# Redesigning an antibody against an L-shaped tail fiber protein

The target was the L-shaped tail fiber protein of an unclassified Yonginvirus, possibly just one domain of it: MSILQHSKGATFNYVFDIPDTIGNGFFRKWKATAQIRKANNNLPSGMIAQLQCYWTNESTTKQLVLSHDLTDNWPVGLAEFDVLFESVDGQSMRSSIMPVQIVRGVTQR

The starting antibody Fv, with each chain numbered sequentially: VH: QVQLQESGPGLVKPSETLSLTCTVSGYSLTYPGYWGWIRQPPGKGLEWIGSIDYEGKTYYNPSLKTRVTISVDTSKNQFSLKLSSVTAADTAVYYCARLYEYFNDRLKGKSLVLSIWGQGTMVTVSS VL: QSALTQPPSASGSPGQSVTISCTGTSSDVGGLDDASWYQQHPGKAPKLMIYEVDERPSGVPDRFSGSKSGNTASLTVSGLQAEDEADYYCSSEVAKATFVFGGGTKLTVL

Here is the predicted structure of the unmutated complex.
């Protein structure tokens, strides 16, 4: 399994597929939040960005898009993200941690 | 898991500023979210005072807008209410609450609901 | 600001069903497609019972249900029990992060 690679300065965009064992619409009305951080760093200084989260289809909740437009200032190195899902009545679930290798871009504007 | 607790003086003199703080546990105020203040005069109904989002944008009840300020302190994981120039009419139980964001299938867009409430704190305005 | 009108009281005997109405009274209140309902026992904070008209949080008994018709949202409590005796408030988000509440309905279990 290869590690996801992101070139700083490009739009970050990742499609998180919900496992087939979780039925269609399971996360309907759930809130999804995601952060990308320097690897193994839960301190405030380890925060790279708050990712935007949205479903490609709010009824089926099978594909969650994680995105962030401004990545020019992202640090080169190993980073990671996960997704926290919360229901209105306080249940929570967390995805696996996804590692990301952030690399510099070569082509400039 | 998310819990909210109001704190502040229970007695405020007329013409002074009512100041309350809501401490949030189990959720970081640096995450996307909306938070609100609601009050209830003794024996009366609920009145929404105002809301604030994680970026510091505020939303106020028009009837109170000139007197109300809501702010966030992310380092303490708290948000606060200030209501200036209070009178006896401001005597109430004050609640803080989490506004939960969901996708509304009927409106085809996002909506908010008051999902988690603090215990409430009584504030009396009296000489 | 009573943009939402509720009857001041309602009552029923144990095991019966009671319906509480909530009617929008101004143009600022939309069709109540986001109507929510809160239960409040004396001395306690309100508890969310219903949102988006008929969605029920998992910790709320299924004998609580919601509906709407036109500008009127309704909360129905079936199989009425003594602990259902409380005040009930409807609410709507009239603009982003901006709310109004109904005046409340005191439900008495006879």
């Amino acid at each position: 399994m290869s590690i996801l690679q992101h070139s700083k300065g490009a739009t970050f965009n990742y499609v998180f597929d919900i496992p087939d064992t979780i039925g269609n619409g399971f996360f309907r009305k759930w809130k999804a939040t995601a952060q990308i951080r320097k690897a193994n760093n839960n301190l405030p200084s380890g925060m790279i960005a708050q990712l935007q989260c949205y479903w490609t289809n709010e009824s089926t909740t099978k594909q969650l898009v994680l995105s962030h437009d401004l990545t020019d200032n992202w640090p080169v190195g190993l980073a990671e993200f996960d997704v926290l899902f919360e229901s209105v009545d306080g249940q929570s679930m967390r995805s696996s941690i996804m590692p990301v290798q952030i690399v510099r871009g070569v082509t400039q504007r | 898991q998310v819990q909210l607790q109001e704190s502040g003086p229970g007695l405020v003199k007329p013409s002074e500023t009512l100041s309350l703080t809501c401490t949030v546990s189990g959720y970081s105020l640096t995450y996307p979210g909306y938070w609100g203040w609601i009050r209830q005069p003794p024996g009366k109904g609920l009145e929404w005072i105002g809301s604030i989002d994680y970026e510091g944008k505020t939303y106020y009840n028009p009837s109170l807008k000139t007197r109300v300020t809501i702010s966030v302190d992310t380092s303490k994981n708290q948000f606060s209410l200030k209501l200036s120039s209070v009178t006896a009419a401001d005597t109430a139980v004050y609640y803080c609450a989490r506004l939960y964001e969901y996708f509304n299938d009927r409106l085809k867009g996002k909506s908010l609901v008051l999902s988690i409430w603090g215990q409430g704190t009584m504030v009396t305005v009296s000489s | 600001q009573s943009a939402l009108t509720q009857p001041p009281s309602a009552s029923g005997s144990p095991g019966q069903s009671v319906t509480i109405s909530c009617t929008g009274t101004s143009s600022d209140v939309g069709g109540l497609d986001d109507a929510s309902w809160y239960q409040q026992h004396p001395g306690k904070a309100p508890k969310l019972m219903i949102y988006e008209v008929d969605e029920r949080p998992s910790g709320v008994p299924d004998r609580f249900s919601g509906s709407k018709s036109g500008n009127t949202a309704s909360l129905t409590v079936s199989g009425l029990q003594a602990e259902d005796e409380a005040d009930y408030y409807c609410s709507s988000e009239v603009a982003k992060a901006t709310f109004v509440f109904g005046g409340g309905t005191k439900l008495t279990v006879l």

All structures and effects described here came from computational prediction and may not reflect real binding.

## 1. H:Y27→T

We begin with H:Y27→T, which was predicted to bind about as tightly as the starting design. (H: and L: mark the binder's heavy and light chains; residues without a prefix are the target's.) In CDR-H1, the tyrosine had hydrogen-bonded to K31 and rested against E86, whereas the shorter threonine only grazed E86. Those contacts were apparently dispensable, but giving them up gained nothing, so tyrosine stayed.

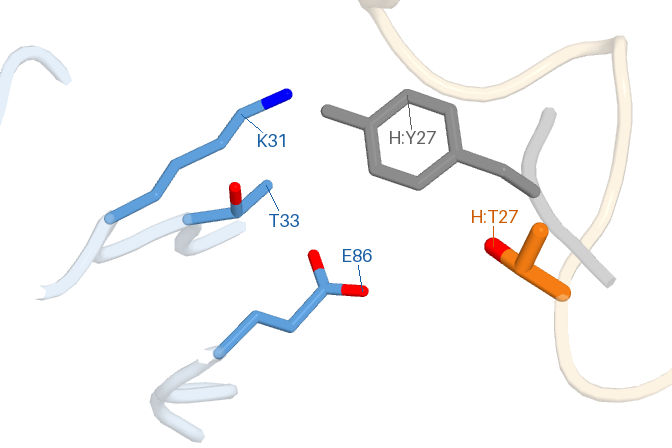
H:Y27→T near target K31, T33 and E86, with the old side chain in gray, the new one in orange and the target's residues in blue. Throughout, dashed lines are the polar contacts of just the one model drawn; the description keeps to bonds found in a majority of the models.

## 2. L:V94→I

Set against the starting design, the L:V94→I variant was modelled as an equivalent binder. Neither side chain at this CDR-L3 position made lasting contact with the target, so the extra methylene group probably had nothing to work with. The replacement was not kept.

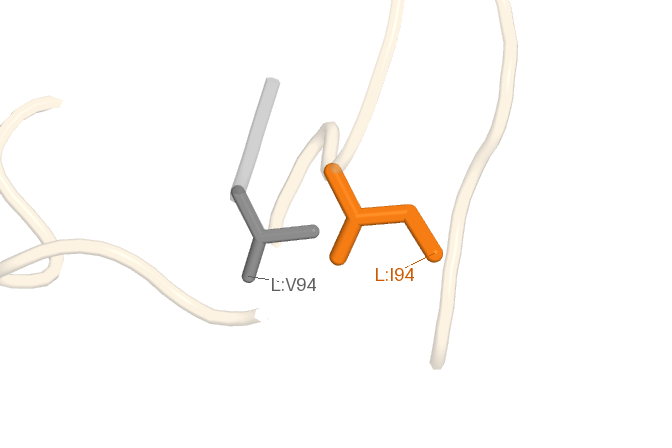
L:V94→I, with no target residue near enough to be drawn.

## 3. L:Y51→R

For L:Y51→R, the predicted binding outlook was strongly negative. This tyrosine belonged to the framework, yet it lay against V88 in a target loop. With arginine, the complex could not be modelled with confidence, so we have no new contacts to read. Plausibly, a flexible positive side chain was a poor substitute for a ring beside a hydrophobic valine, with the positive K29 also nearby. Tyrosine remained.

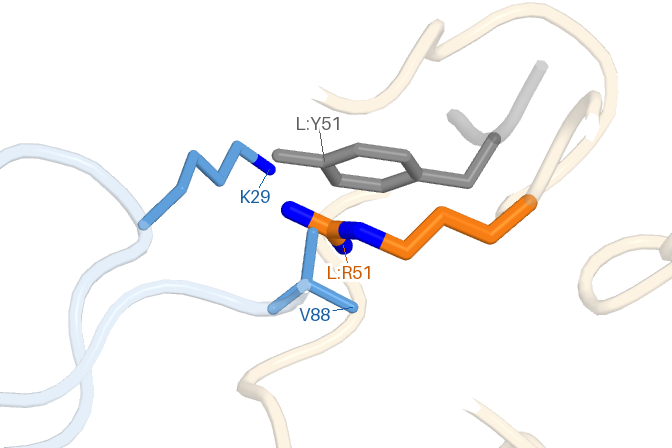
L:Y51→R with target K29 and V88.

## 4. H:I116→H

Carrying H:I116→H, the binder improved in predicted binding. The isoleucine, in CDR-H3, had made no consistent contact with the target, while histidine brushed V88, D89 and G90. A polar ring may have suited the edge of this acidic turn, although such light contacts explain the gain only in part. This became the best design so far.

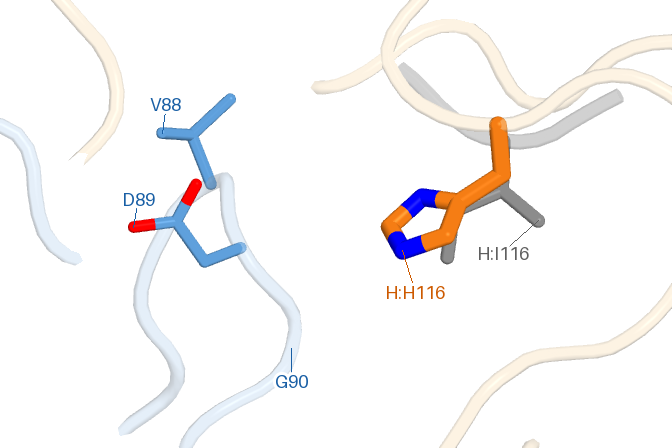
H:I116→H with target V88, D89 and G90.

## 5. H:F103→K

The H:F103→K variant was predicted to bind far less tightly than the best design so far. Phenylalanine in CDR-H3 had lain against E58, with its backbone hydrogen-bonded to K29. Lysine preserved both contacts and added a salt bridge to E58.

But look at the rest of the interface. The hydrogen bonds from H:Y27 to K31 and from H:Y100 to the V88 backbone disappeared, as did a salt bridge between H:D105 and R28. The ring may have helped hold the loop in position, a job that a new charge pair could not do. Phenylalanine stayed.

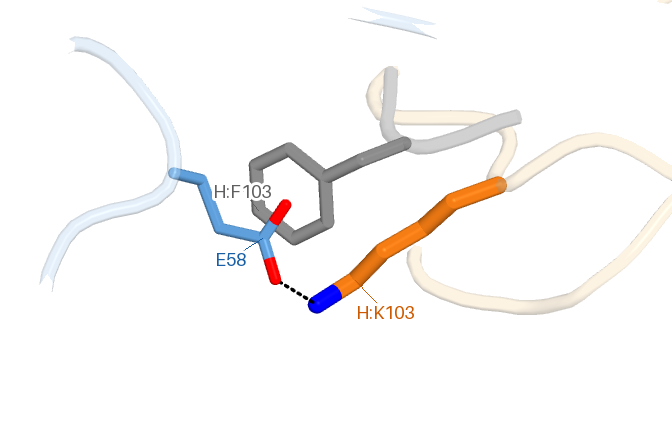
H:F103→K with target E58.

## 6. H:Y100→H

Compared with the best design so far, H:Y100→H gave a stronger binder in the prediction. This CDR-H3 tyrosine had hydrogen-bonded to the backbone of K29, K31, E86 and V88, and packed against K31, S87 and V88. Histidine retained that packing but, of the hydrogen bonds, only the one to K29. Meanwhile, L:Y51 came to rest against K29.

So a design could shed hydrogen bonds and still come out ahead. Perhaps the smaller polar ring let its neighbours settle closer to the target. It was carried forward alongside H:H116.

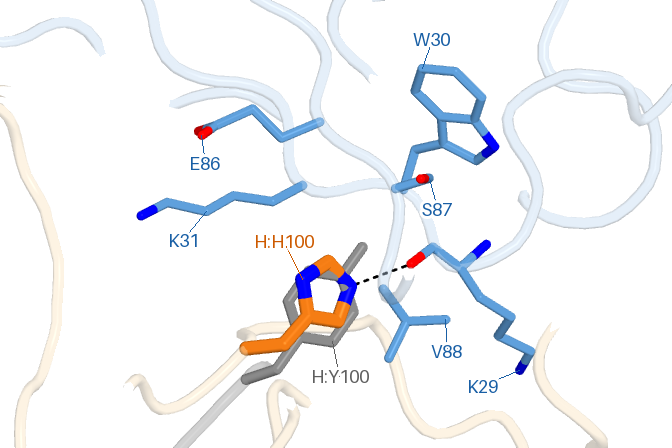
H:Y100→H with target K29, W30, K31, E86, S87 and V88.

## 7. H:E101→I + H:D105→E + L:Y51→P

With H:E101→I + H:D105→E + L:Y51→P, the computed outlook for binding was much poorer. The antibody took up a different pose. H:E101 had lain against K31, but isoleucine met Q52 and Y54 instead. H:D105 had formed a salt bridge with K29, but glutamate merely skimmed T56. Proline at L:51 lost the tyrosine's hold on K29 and V88.

Each replacement thus gave up a contact with the original site. We cannot apportion the blame, though the result agreed with trial 3 in suggesting that L:Y51 mattered. None was kept.

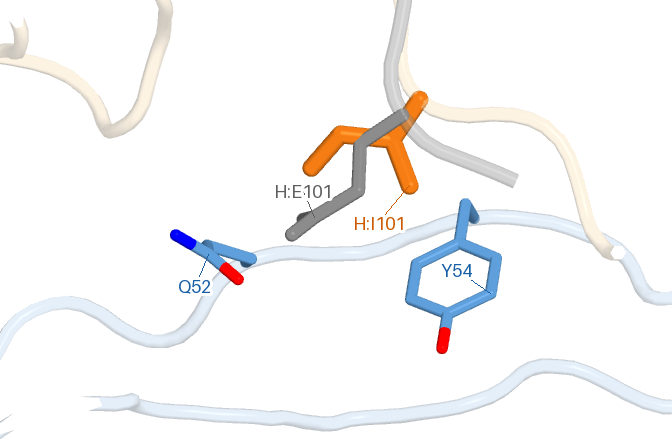
H:E101→I with target Q52 and Y54, the old binder laid onto the new pose.

## 8. H:H100→L + H:N104→A + H:H116→A

Bearing H:H100→L + H:N104→A + H:H116→A, the binder was severely impaired in modelled binding. All three positions lay in CDR-H3. Leucine still touched K31 and V88, but lost the packing on S87 and the hydrogen bond to the K29 backbone, which its side chain had no polar group to supply. The alanines gave up the faint contacts of H:N104 with K29 and of H:H116 with the V88–G90 turn.

Elsewhere, H:E101 gained a salt bridge to K31, and H:Y102 and H:V113 reached V88, but the H:P32 backbone bond to K31 and the L:E55 salt bridge to R28 were lost. Removing both histidines was a likely cause, though no single replacement was isolated. The set was dropped.

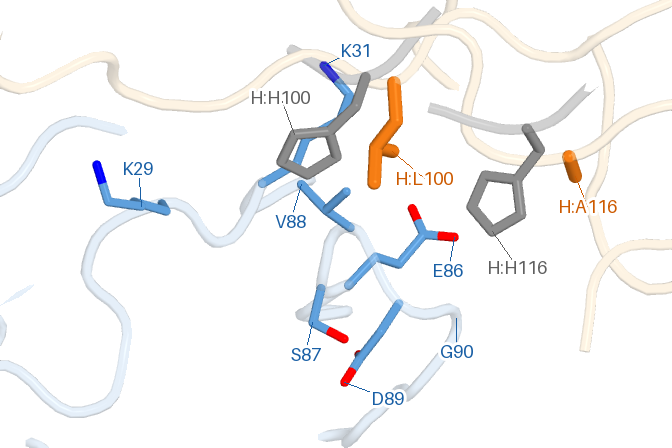
H:H100→L and H:H116→A with target K29, K31 and the stretch from E86 to G90.

## 9. L:E55→L

The L:E55→L variant was expected to bind less tightly than the best design so far. This CDR-L2 glutamate had formed a salt bridge with R28 and packed against K29. Leucine kept the packing but could not pair with the arginine. It seems this basic loop called for a negative partner as well as a snug fit, and glutamate stayed.

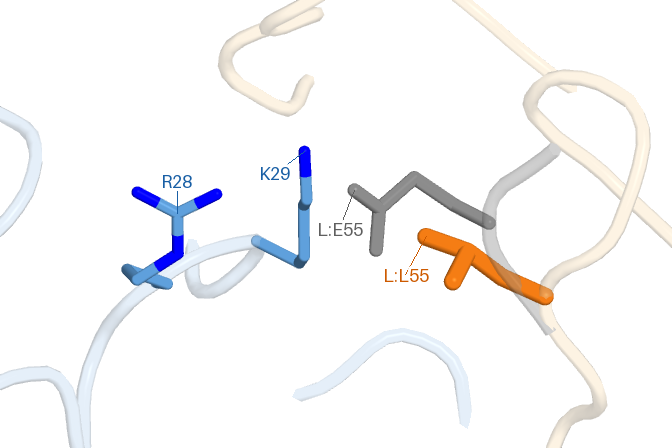
L:E55→L with target R28 and K29.

## 10. H:D105→F

Next to the best design so far, the H:D105→F variant was a weaker predicted binder. It traded the aspartate's salt bridge with K29 for packing against K29, E58 and S59. L:E55 switched its salt bridge from R28 to K29, and the H:F103 backbone lost its bond to K29. The added packing apparently could not repay the disruption of this polar network, so aspartate was retained.

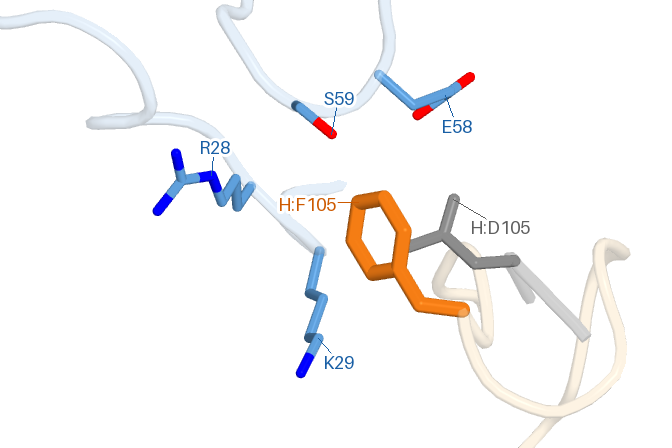
H:D105→F with target R28, K29, E58 and S59.

## 11. L:P57→F

For L:P57→F, the modelled binding outlook was sharply negative. Proline in CDR-L2 had sat against V88. Phenylalanine reached both V88 and D89, and H:H116 and L:S58 made new contacts with D89 too. However, the L:S58 backbone lost its hydrogen bond to D89, and H:H100 came away from K31. The larger ring may have shifted the fit, or the loop may have needed proline's rigidity. Proline stayed.

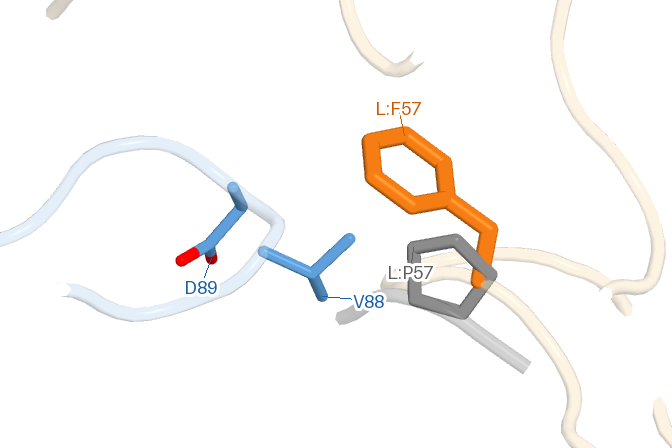
L:P57→F with target V88 and D89.

## 12. H:F103→L

With H:F103→L, predicted binding was impaired relative to the best design so far. Leucine preserved the packing on E58 and the backbone bond to K29, but H:D105 now sat close to the similarly charged E58. Taken with trial 5, this suggested that the broad aromatic ring organised the loop in a way that neither leucine nor lysine could. The replacement was set aside.

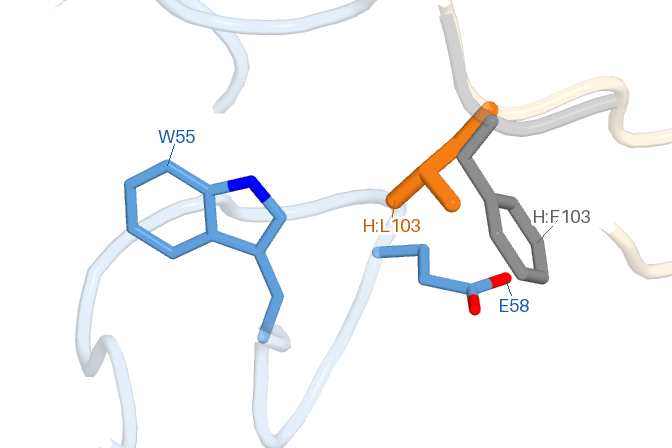
H:F103→L with target W55 and E58.

## 13. H:S115→R

The H:S115→R variant was computed to bind much less tightly than the best design so far. Serine in CDR-H3 had only just reached V88. Arginine packed against it, hydrogen-bonded to its backbone and formed a salt bridge with D89.

Yet H:H100 lost its packing on K31, L:Y51 on K29, and L:P57 on V88. The long side chain probably made room for itself by displacing established contacts. Serine was kept.

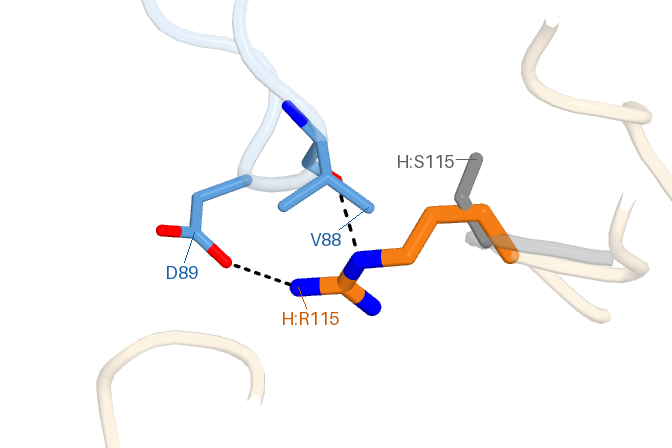
H:S115→R with target V88 and D89.

## 14. L:D34→S

Set against the best design so far, the L:D34→S variant was predicted to be a stronger binder. Neither aspartate nor serine at this CDR-L1 position had a persistent contact with the target, so the contacts do not explain the gain. An indirect effect on the antibody's own loops was possible. The serine joined the two histidines in the best design so far.

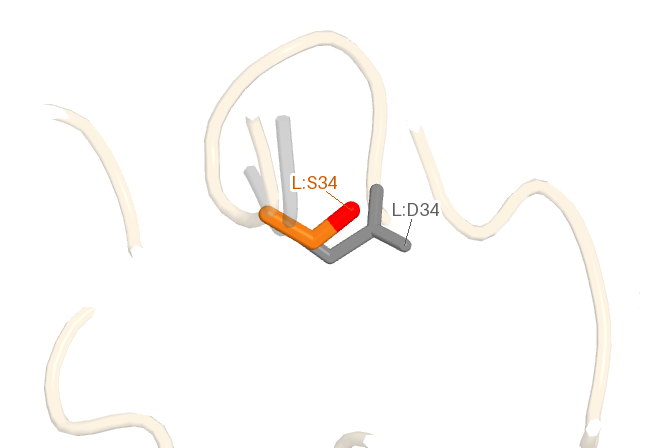
L:D34→S, with no target residue within drawing range.

## 15. H:G33→K + H:E55→Q + L:A35→L

For H:G33→K + H:E55→Q + L:A35→L, the predicted binding outlook was positive. Glycine in CDR-H1 had scarcely touched K31, whereas lysine formed a salt bridge with E86 on a target strand. The other two positions, in CDR-H2 and CDR-L1, made no stable target contact before or after.

The surroundings rearranged as well. H:Y31 gained hydrogen bonds to T33 and E86, and H:E101 packed against K31. H:Y27 and the H:P32 backbone lost their bonds to K31, while H:R98 no longer sat close to that residue's like charge. The lysine is the tempting explanation, but it was never tested alone. All three replacements were carried forward.

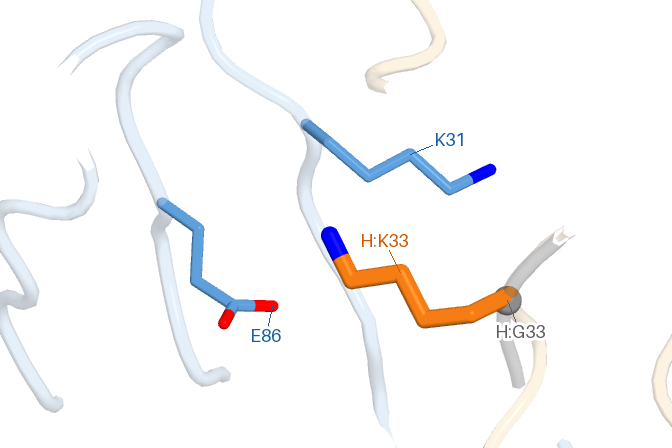
H:G33→K with target K31 and E86.

## 16. H:Y31→D + H:H100→F + H:F103→R

Carrying H:Y31→D + H:H100→F + H:F103→R, the binder was greatly weakened in the prediction. Aspartate lost the tyrosine's hydrogen bonds to T33 and E86 and its packing on T33 and L84. Phenylalanine at H:100 packed against K31, E86, S87 and V88, but lacked histidine's bond to the K29 backbone. Arginine at H:103 kept the old contacts and added a salt bridge to E58, as lysine had in trial 5.

Beyond these sites, H:P32 left T33 and Q50, H:Y102 left K29, and H:K33 came near the positive K31. Any of the three replacements could have contributed, and none was kept.

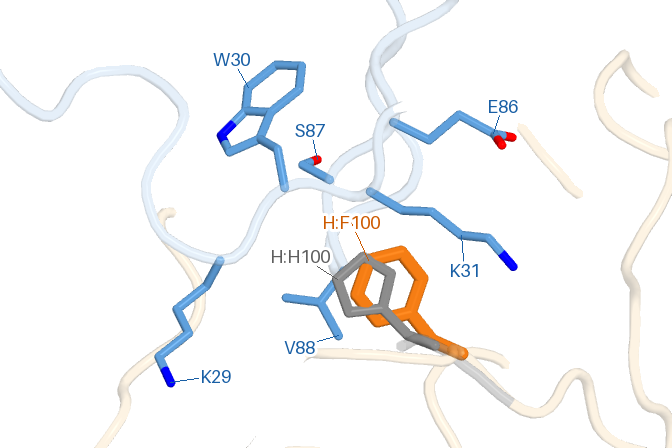
H:H100→F with target K29, W30, K31, E86, S87 and V88.

## What this target wants from a binder

The best design overall came from trial 15 and was predicted to bind far better than the start, with a confidently modelled interface. It carried H:G33→K + H:E55→Q + H:Y100→H + H:I116→H + L:D34→S + L:A35→L.

Its sequence was: VH: QVQLQESGPGLVKPSETLSLTCTVSGYSLTYPKYWGWIRQPPGKGLEWIGSIDYQGKTYYNPSLKTRVTISVDTSKNQFSLKLSSVTAADTAVYYCARLHEYFNDRLKGKSLVLSHWGQGTMVTVSS VL: QSALTQPPSASGSPGQSVTISCTGTSSDVGGLDSLSWYQQHPGKAPKLMIYEVDERPSGVPDRFSGSKSGNTASLTVSGLQAEDEADYYCSSEVAKATFVFGGGTKLTVL

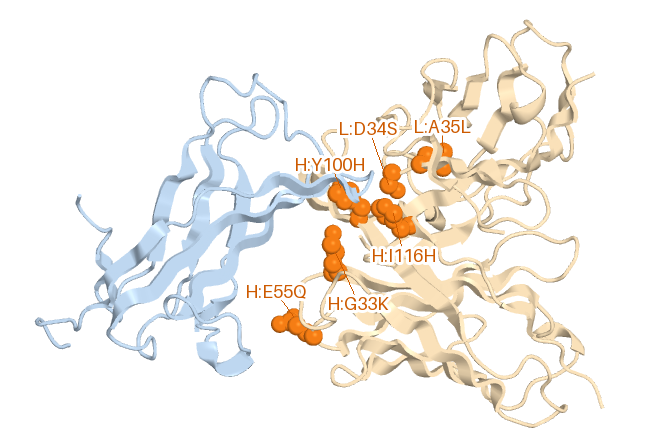
The whole final complex, with the target in pale blue, the binder in pale orange and the side chains that differ from the start as orange spheres.

At the basic R28–K29 loop, the predictions favored acidic partners. Hydrophobic replacements of L:E55 and H:D105 each weakened modelled binding, and L:E52 supplied a further, untested salt bridge. They favored histidine at H:100, bonded to the K29 backbone and packed against W30, S87 and V88, and phenylalanine at H:103 against E58.

Around V88 and D89, they favored the tyrosine ring at L:51, a compact proline at L:57, a small serine at H:115 and histidine at H:116, with L:S58 hydrogen-bonded to D89. On the strands, the favored design placed H:Y31 against T33, L84 and E86, and paired H:K33 with E86 and H:E101 with K31, though these were changed only in combinations. Serine was preferred to aspartate at L:34 for reasons the contacts did not reveal.

The predictions argued against crowding the V88–D89 loop with bulky side chains and against trading the H:F103 ring for a positive charge. In both places, an attractive new contact came with the loss of others, and the design as a whole fared worse.